The starting design is a 114-residue nanobody directed at protein-L-isoaspartate O-methyltransferase from Salisediminibacterium halotolerans. Every structure here comes from computation, as does every gain, loss or neutral effect; nothing has been measured.

Target sequence: MSKQIREHFQQLDRRLFMEKDQELAANDIPLSIGHGQTISQPTLVLNMTLALDLHPSQRVLEIGTGSGYQTAMISPFVKELYTVERIETLYQKAKKRFAKFGYENVFPIYADGSKGYEEKAPYDRIIVTAASEQIPEALISQLAPGGRMIIPIGTRRMQKLQQIDKDDNSNLTIETIEYVLFVPLKPSVEKD

Starting nanobody: QVQLVESGGGLVQAEGSLRLSCLVSGDILGSTILGWYRQAPGKQREFVARIVGSSFTMYADSVRGRFTISKDNSKKTLYLQMGSLQPEDTAVYYCRLSYAGVYWGQGTQVTVSS

In silico complex, binder last:
């Protein structure tokens, strides 16, 4: 799987998910997409995708659709991908991109992502692209037995990207992958 | 401009085999996802198989174990090897490419006689 994910990463053009600063798209840095949000650093997106341990039978939840760049890295390798965006303008733009690109297994949702998406729970994998100060209880409850969540935990000044594994007895194992800096996970929707 | 041209369809007996080919031409930017879809008379077009990168493959449950998707990058050709064919596999088969948009071939007819 990791070889195929790396091949997809090398071929996926970040410019497809940007409207401004496209000349900077190849640089390994986060870039603004408006609304206080960013399109993530490419190598961070790759590392988070690899850490998910993806399989073709999986149902995946993404919290924070953003530009849809992380979504596009995951969707080819899984059965279904539900992606939640709280900001209406970003949700609509990403929805249009997914339709244009033919991502048939991607289901964009305009909602408060801090509560997950209960309707399609449980999920084999959860990925969160916004920082939380504590592990969100709702997301843990929606994680399937044997499931994995990748989530940044910490304050706006220091965040640890954590891998959280849930066993068949609902016990959690937590490992730190790296230090990161994501926008905060907000418990609300935002209309523009 | 991207163009997809399927070939290899035809009439085959039940339990038989057939290999479809799809020649991919034109300029392609970014990642490509190649696949096969089919449409039987009176039905919606349905997913059959896809390949991502060099070797990651997915199949519809109805064809898993009987069909094999592959590609040859040097020939820019996508293949679908179909085995153990049944009358319900009768359909027009379409090659599909997805990257910055969705592209379809014109289709090739596969007819499986009982």
């Amino acid at each position: 799987m990791s070889k195929q994910i790396r091949e997809h990463f090398q071929q996926l053009d970040r410019r497809l998910f940007m409207e401004k600063d496209q000349e900077l798209a190849a640089n390994d840095i986060p870039l603004s997409i408006g609304h206080g949000q960013t399109i993530s650093q490419p190598t961070l997106v790759l590392n988070m995708t690899l850490a998910l341990d993806l399989h073709p039978s999986q149902r995946v939840l993404e919290i924070g659709t953003g530009s849809g760049y992380q979504t596009a890295m995951i969707s080819p390798f899984v059965k279904e991908l539900y992606t939640v965006e709280r900001i209406e303008t970003l949700y609509q733009k990403a929805k249009k991109r997914f339709a244009k690109f033919g991502y048939e297994n991607v289901f964009p949702i305009y909602a408060d992502g801090s509560k997950g998406y209960e309707e399609k729970a449980p999920y084999d994998r959860i990925i969160v692209t916004a920082a939380s100060e504590q592990i969100p209880e709702a997301l843990i409850s929606q994680l399937a037995p044997g499931g994995r969540m990748i989530i940044p935990i910490g304050t706006r000044r220091m965040q640890k990207l954590q891998q959280i594994d849930k066993d068949d007895n609902s016990n959690l194992t937590i490992e730190t992958i790296e230090y990161v800096l994501f926008v905060p996970l907000k418990p609300s929707v935002e209309k523009d | 401009q991207v163009q997809l041209v399927e070939s290899g369809g035809g009439l085959v007996q039940a339990e038989g085999s057939l290999r479809l080919s799809c020649l991919v031409s034109g300029d392609i930017l970014g990642s490509t996802i190649l696949g096969w879809y089919r449409q039987a008379p009176g039905k919606q077009r349905e997913f059959v198989a896809r390949i991502v990168g060099s070797s990651f493959t997915m199949y519809a449950d109805s064809v898993r174990g009987r069909f094999t998707i592959s590609k040859d990058n040097s020939k820019k050709t996508l293949y679908l090897q179909m085995g153990s064919l049944q009358p319900e596999d009768t359909a027009v088969y379409y090659c599909r490419l997805s990257y910055a948009g969705v592209y379809w071939g014109q289709g090739t007819q596969v007819t499986v006689s009982s």

Residues are numbered sequentially along each chain, without an antibody numbering scheme. The nanobody lies across the target's N-terminal helix, a helical stretch around P76, and the segment from K100 to E104. In CDR1, S31 hydrogen bonds to target H8 and Q11, and I33 rests on target P76. In CDR2, R50 hydrogen bonds to the backbone of that proline, while V52, F56 and M58 cover a largely nonpolar patch formed by target M1, P56, P76 and F77. Binder S54 and S55 hydrogen bond to target E7 and Q4, respectively.

Framework Y37 and CDR3 R96 converge on target E104. Further along CDR3, S98 bonds to the backbone of target F101, and A100 touches target L16. Each mutant is made from the best design so far, called the reference, and compared with it. Substitutions are always in the nanobody.

## Mutant 1: R50S, F56I, A100G

Together, R50S, F56I and A100G are predicted to weaken binding severely. The mutant has no reliable pose, so we can only reason from what is removed. Serine is probably too short to reach the target P76 backbone as R50 does, isoleucine lacks the ring that lies against target M1, Q4, P56 and F77, and glycine drops the methyl touching target L16. Their separate effects cannot be resolved.

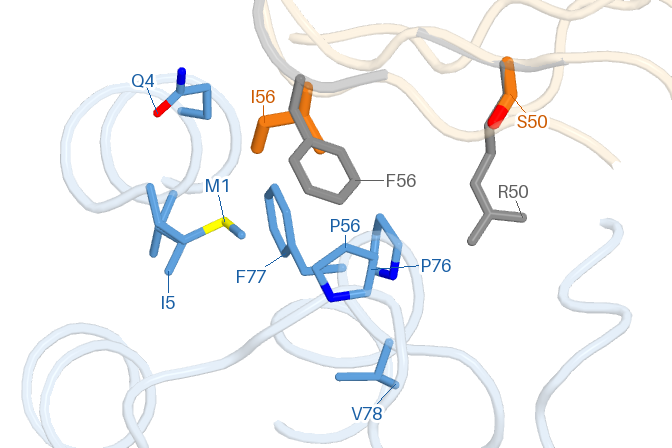
F56I and R50S overlaid on the reference pose near target M1, Q4, P56, P76 and F77, with old side chains gray, new ones orange and target residues blue. Throughout, dashed lines are the polar contacts of just the one model drawn; only those that persist from model to model count as bonds in the text.

## Mutant 2: T32G

T32G, in CDR1, is computed to be favorable. The threonine only grazes target Q11, and the glycine makes no persistent contact, although binder M58 now packs against target V78. Removing a branched side chain may let the loop settle differently, but the local contacts do not explain the gain. This mutant becomes the reference.

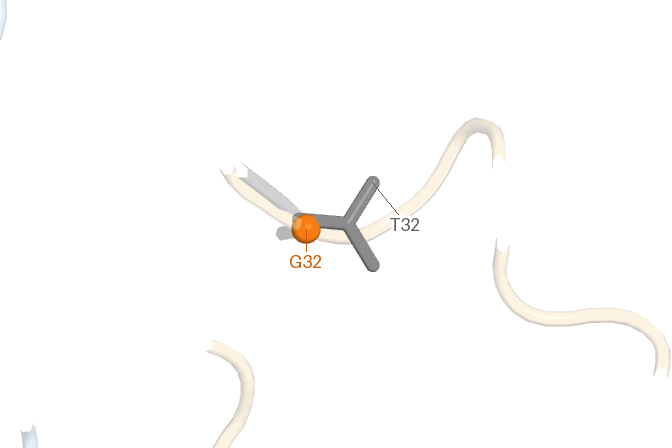
T32G, with no target residue near enough to be drawn.

## Mutant 3: G30T, R50Y, S54I

The combination of G30T, R50Y and S54I is expected to hurt badly, and no dependable pose emerges. In the reference, G30 bonds through its backbone to target Q11, R50 to the backbone of target S75, P76 and V78, and S54 to target E7. Tyrosine is a poor substitute for arginine's spread of hydrogen bond donors, and isoleucine has no hydroxyl for the glutamate. Either could matter, as could the added bulk at 30.

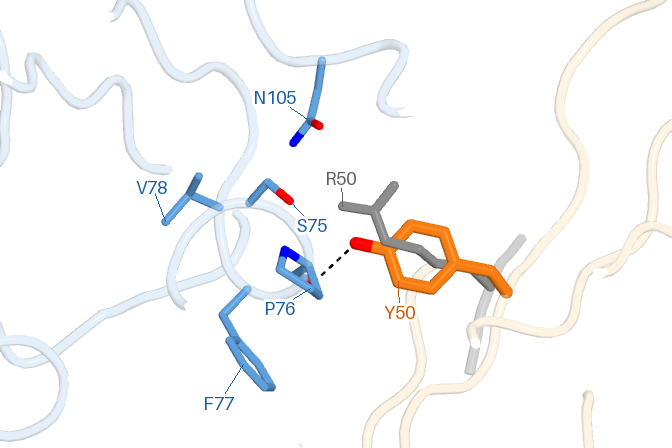
R50Y beside target S75, P76, F77 and V78.

## Mutant 4: F56Y, G101Y

Introducing F56Y and G101Y is predicted to weaken binding. Y56 keeps the phenylalanine's packing and adds a hydrogen bond to the target F77 backbone. In CDR3, where G101 only brushes the target, Y101 packs against target K100, but neighboring binder A100 loses target L16. The larger residue may displace CDR3, or the hydroxyl at 56 may cost more to bury than its bond repays. The new contacts are not enough, and the reference stays.

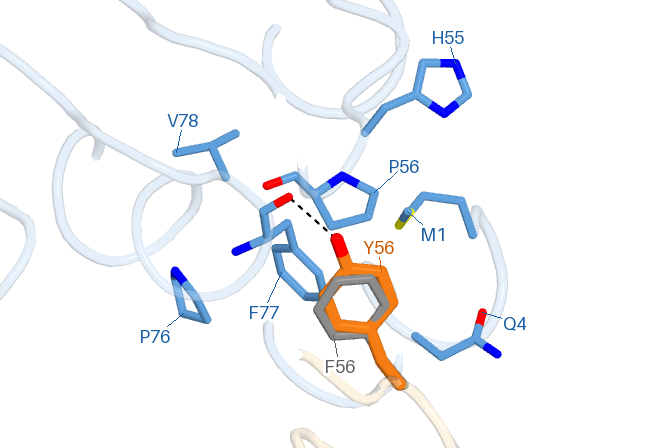
F56Y among target M1, Q4, P56, P76 and F77.

## Mutant 5: V52R, A100I

V52R with A100I is computed to be strongly unfavorable. The complex can no longer be placed with confidence. V52 sits against target H8, P76 and F77, where a long, charged arginine would plausibly be both cramped and poorly solvated. Isoleucine at 100 could also crowd target L16, so the blame cannot be assigned to either alone.

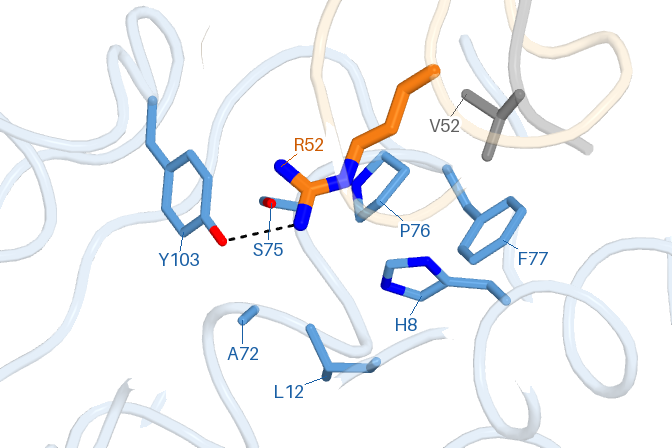
V52R near target H8, S75, P76 and F77.

## Mutant 6: F56L

On its own, F56L is predicted to weaken binding sharply, leaving no trustworthy pose. Leucine is still hydrophobic, so nonpolar character alone is evidently insufficient here. The broad, flat ring probably spans target M1, Q4, P56 and F77 in a way that a branched aliphatic chain cannot. That fits the pose surviving with tyrosine in mutant 4.

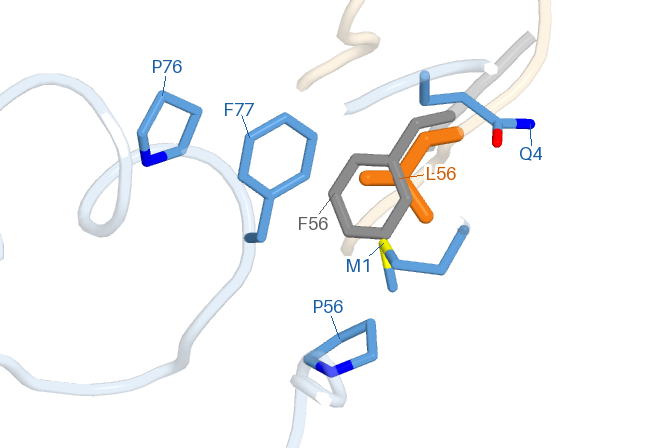
F56L with target M1, Q4, P56, P76 and F77.

## Mutant 7: R50V, V102Q

Pairing R50V with V102Q is expected to hurt a great deal. No convincing binding mode is found. Binder V102 is only marginally in touch with target K100, F101 and G102, whereas R50 is hydrogen bonded to the backbone around target P76. Valine has no side-chain donor, which makes position 50 the likelier cause, though it is not tested separately.

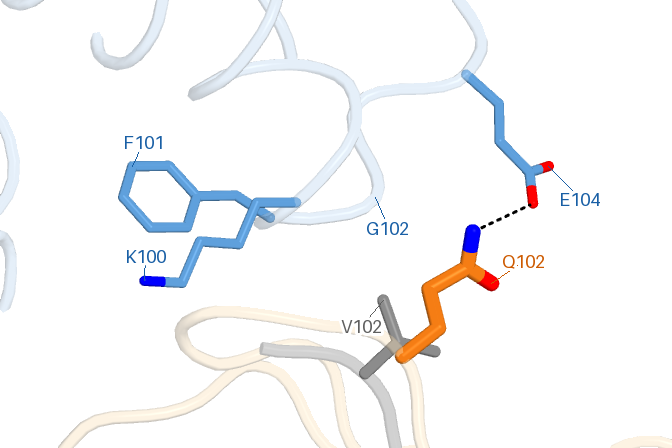
V102Q near target K100, F101, G102 and E104.

## Mutant 8: R50I, V52N, F56Y

R50I, V52N and F56Y, all in CDR2, are computed to be highly unfavorable as a set. The pose becomes uncertain. Isoleucine removes the donors facing the backbone around target P76, while asparagine puts a polar amide where valine meets target H8, P76 and F77. Since Y56 has already proved compatible with a defined pose, suspicion falls mainly on the other two.

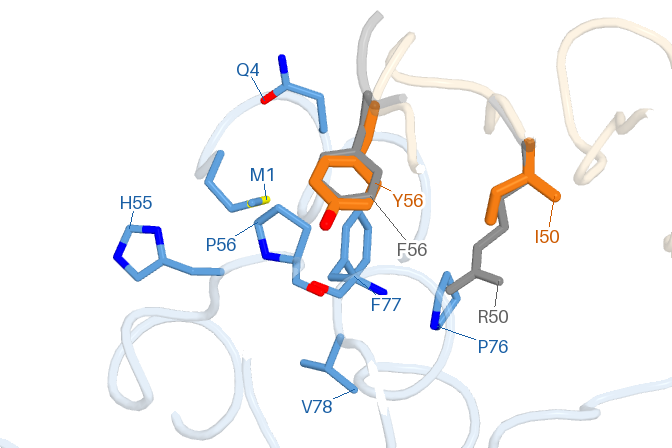
R50I and F56Y superimposed on the reference pose, near target M1, Q4, P56, P76, F77 and V78.

## Mutant 9: R50G, S54L, R96G

With R50G, S54L and R96G, binding is predicted to weaken drastically, and the nanobody has no well-defined position. These substitutions strip polar groups from separate parts of the site: R50 at the target P76 backbone, the S54 hydroxyl at target E7, and R96, which bonds to the target G102 backbone and forms a salt bridge with E104. The combined loss probably leaves too little to orient the binder.

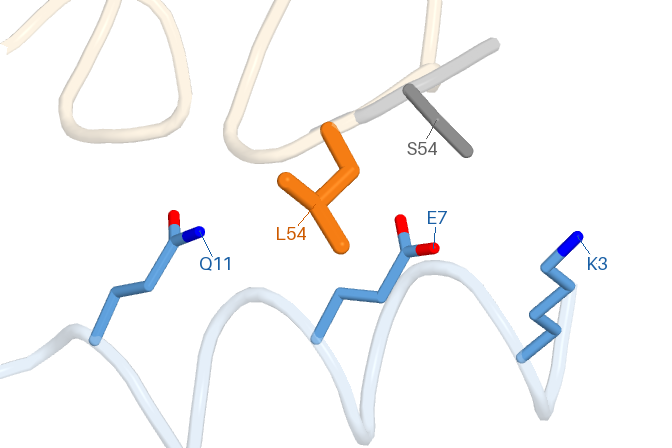
S54L placed on the reference pose, beside target K3, E7 and Q11.

## Mutant 10: L29F, G101A

L29F and G101A together are expected to help. Position 29 in CDR1 has no lasting target contact before or after, and A101, like the glycine, just skims target K100 and F101. The visible change is elsewhere in CDR3: Y99 gains a hydrogen bond to the target Q11 backbone and packs on target L16, while S98 lets go of the target F101 backbone. This suggests an indirect adjustment of the loops, which either substitution could cause. Both pass into the new reference.

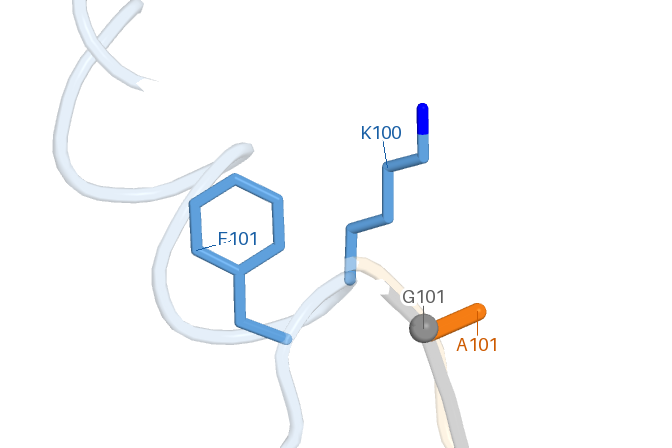
G101A next to target K100 and F101.

## Mutant 11: R50Y

R50Y, this time alone, is computed to be very unfavorable. It is enough to leave the complex without a credible pose. In the reference, the arginine hydrogen bonds to the backbone of target P76 and V78. Carbonyls at the end of a helix often welcome a positive donor, and a rigid, neutral tyrosine presumably offers neither the charge nor the right geometry.

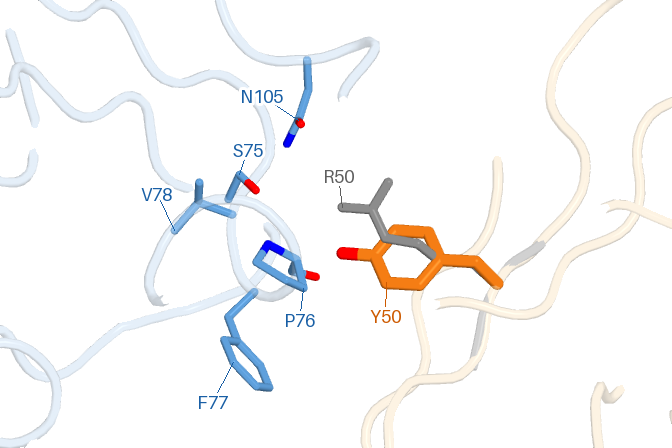
R50Y overlaid on the reference pose, near target S75, P76, F77 and V78.

## Mutant 12: V52R, G53S

A large weakening of binding is predicted for V52R with G53S. Again the pose is unresolved. Arginine replaces the compact valine against target H8, P76 and F77, and serine may restrict the CDR2 turn at a glycine that scarcely contacts target E7. Both mutants carrying R52 fare badly, which points toward the arginine without isolating it.

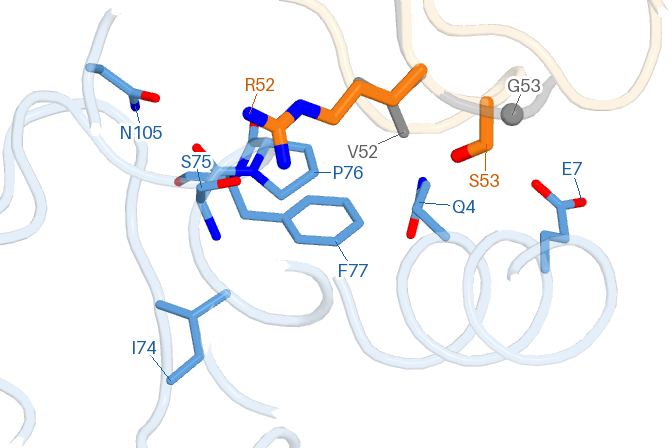
V52R and G53S laid onto the reference pose, near target Q4, E7, P76 and F77.

## Mutant 13: G30S, R50K, S54T

G30S, R50K and S54T are predicted to strengthen binding substantially. S30, like the glycine, makes only glancing contact with target Q11. K50 keeps the hydrogen bond to the target P76 backbone, though not the one to V78, and preserves a positive charge on a flexible chain. T54 retains the serine's hydrogen bonds to target E7 and adds packing against it, presumably through the extra methyl. That packing is a plausible contributor, but the gain belongs to the set, and all three enter the reference.

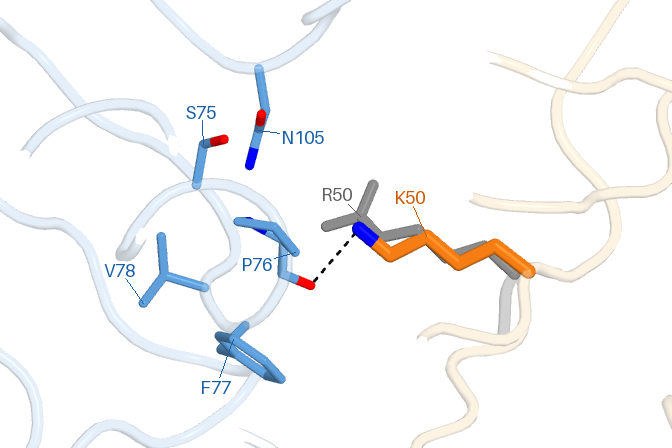
R50K beside target S75, P76, F77 and V78.

## Mutant 14: S31N, R96G, A100G

The mutant carrying S31N, R96G and A100G is expected to hurt binding. N31 still bonds to target Q11, now at its backbone, and position 100 remains in slight contact with target L16, K100 and F101. The main change is at target E104, which loses both the R96 salt bridge and its contacts with binder Y37; the R96 bond to target G102 also goes. New bonds from binder S98 and V102 to the backbone of target F101 and K100, respectively, apparently do not compensate, although the pose holds.

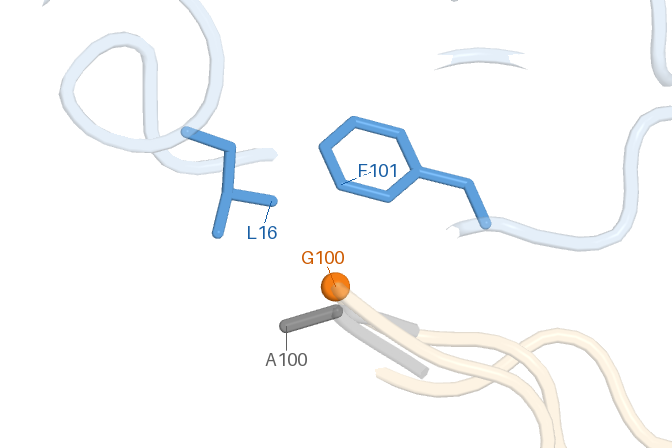
A100G near target L16 and F101.

## Mutant 15: K50R, T54S, Y99R

Combining K50R, T54S and Y99R is computed to be markedly unfavorable. R50 regains its wider bonding to the target backbone and binder M58 picks up target V78, but S54 gives up the packing on target E7. R99 merely grazes target F101, abandoning the tyrosine's hold on target Q11 and L16, and binder S31 also loses its bond to Q11. Because two substitutions undo parts of mutant 13, the loss cannot be pinned on Y99R alone.

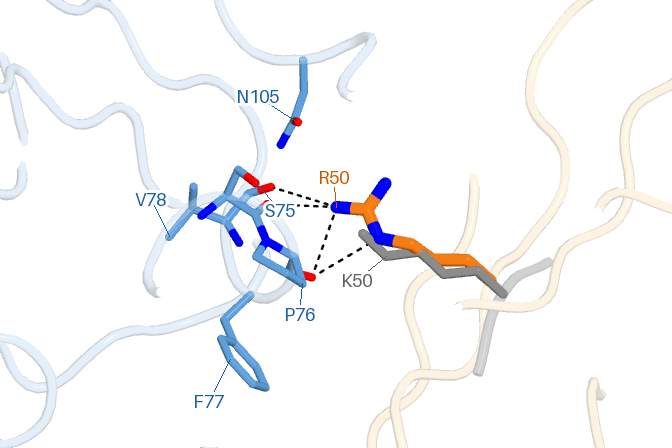
K50R with target S75, P76, F77 and V78.

## Mutant 16: S31T, F56V

S31T plus F56V is predicted to weaken binding considerably. T31 packs against target Q11 in place of the serine's hydrogen bond. V56 still touches target M1, Q4 and F77, but the rest of CDR2 shifts: K50 loses its bond to target P76, V52 leaves target H8, and T54 loses its backbone bond to target E7. Binder M58 gains packing on target F77 and V78, and A100 on target L16. As with F56L, the ring seems to matter, perhaps for seating the whole loop, though S31T may contribute.

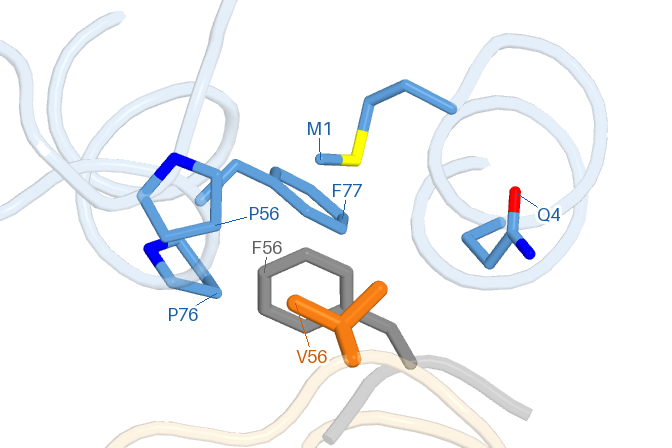
F56V among target M1, Q4, P56, P76 and F77.

## Mutant 17: S31R

S31R is computed to be roughly neutral. Arginine trades the serine's hydrogen bond to target Q11 for packing against the same residue, which suggests room for a long side chain here. With no clear gain, the reference keeps S31.

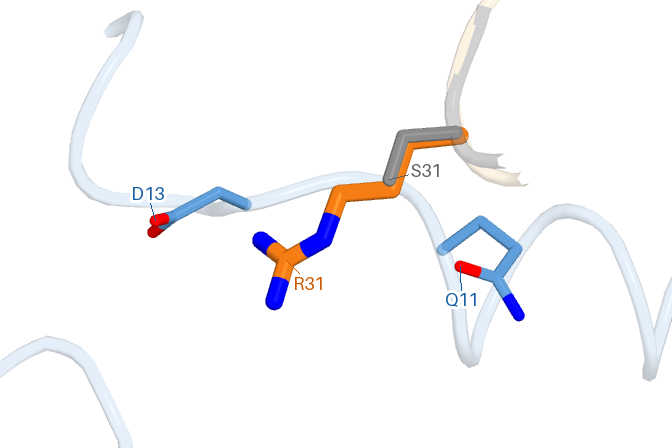
S31R near target Q11 and D13.

## The resulting design

The best design is mutant 13, carrying L29F, G30S, T32G, R50K, S54T and G101A. Its modelled interface is confident, and it is predicted to bind much more strongly than the starting nanobody.

Final nanobody: QVQLVESGGGLVQAEGSLRLSCLVSGDIFSSGILGWYRQAPGKQREFVAKIVGTSFTMYADSVRGRFTISKDNSKKTLYLQMGSLQPEDTAVYYCRLSYAAVYWGQGTQVTVSS

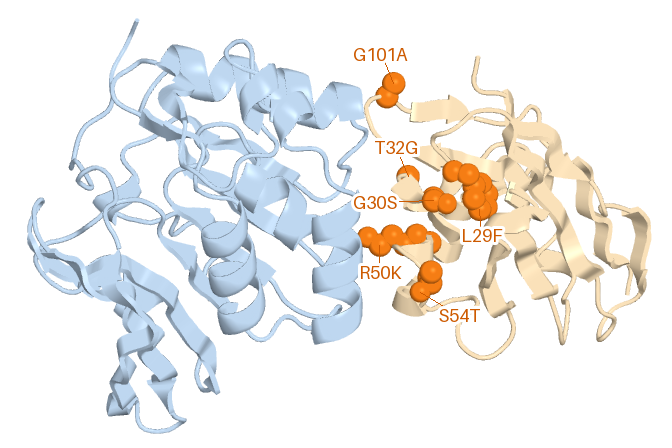
The whole final complex, with the target pale blue, the nanobody pale orange and side chains that differ from the start as orange spheres.

## What this target wants

The predictions favor a binder anchored by CDR2. Position 50 wants a long, positive donor for the target P76 backbone: the best design has lysine, arginine also serves, and every mutant with an uncharged residue there loses its pose. Position 56 wants an aromatic ring, preferably phenylalanine, against target M1, Q4 and F77. These two positions have the firmest evidence, from single substitutions. Combined mutants suggest keeping a compact, nonpolar valine at 52 and a small hydroxyl residue at 54, with threonine both bonding to and packing on target E7.

Around this core, the predictions favor keeping binder R96 and Y37 on target E104, and binder Y99 against target Q11 and L16. Position 31 accepts serine or arginine. At the margins, glycine is favored over threonine at 32, and F29 with A101 helps, apparently indirectly. The changes to avoid are uncharged residues at 50, aliphatic ones at 56 and, less certainly, polar or charged ones at 52, purely hydrophobic ones at 54, and removal of R96 or Y99.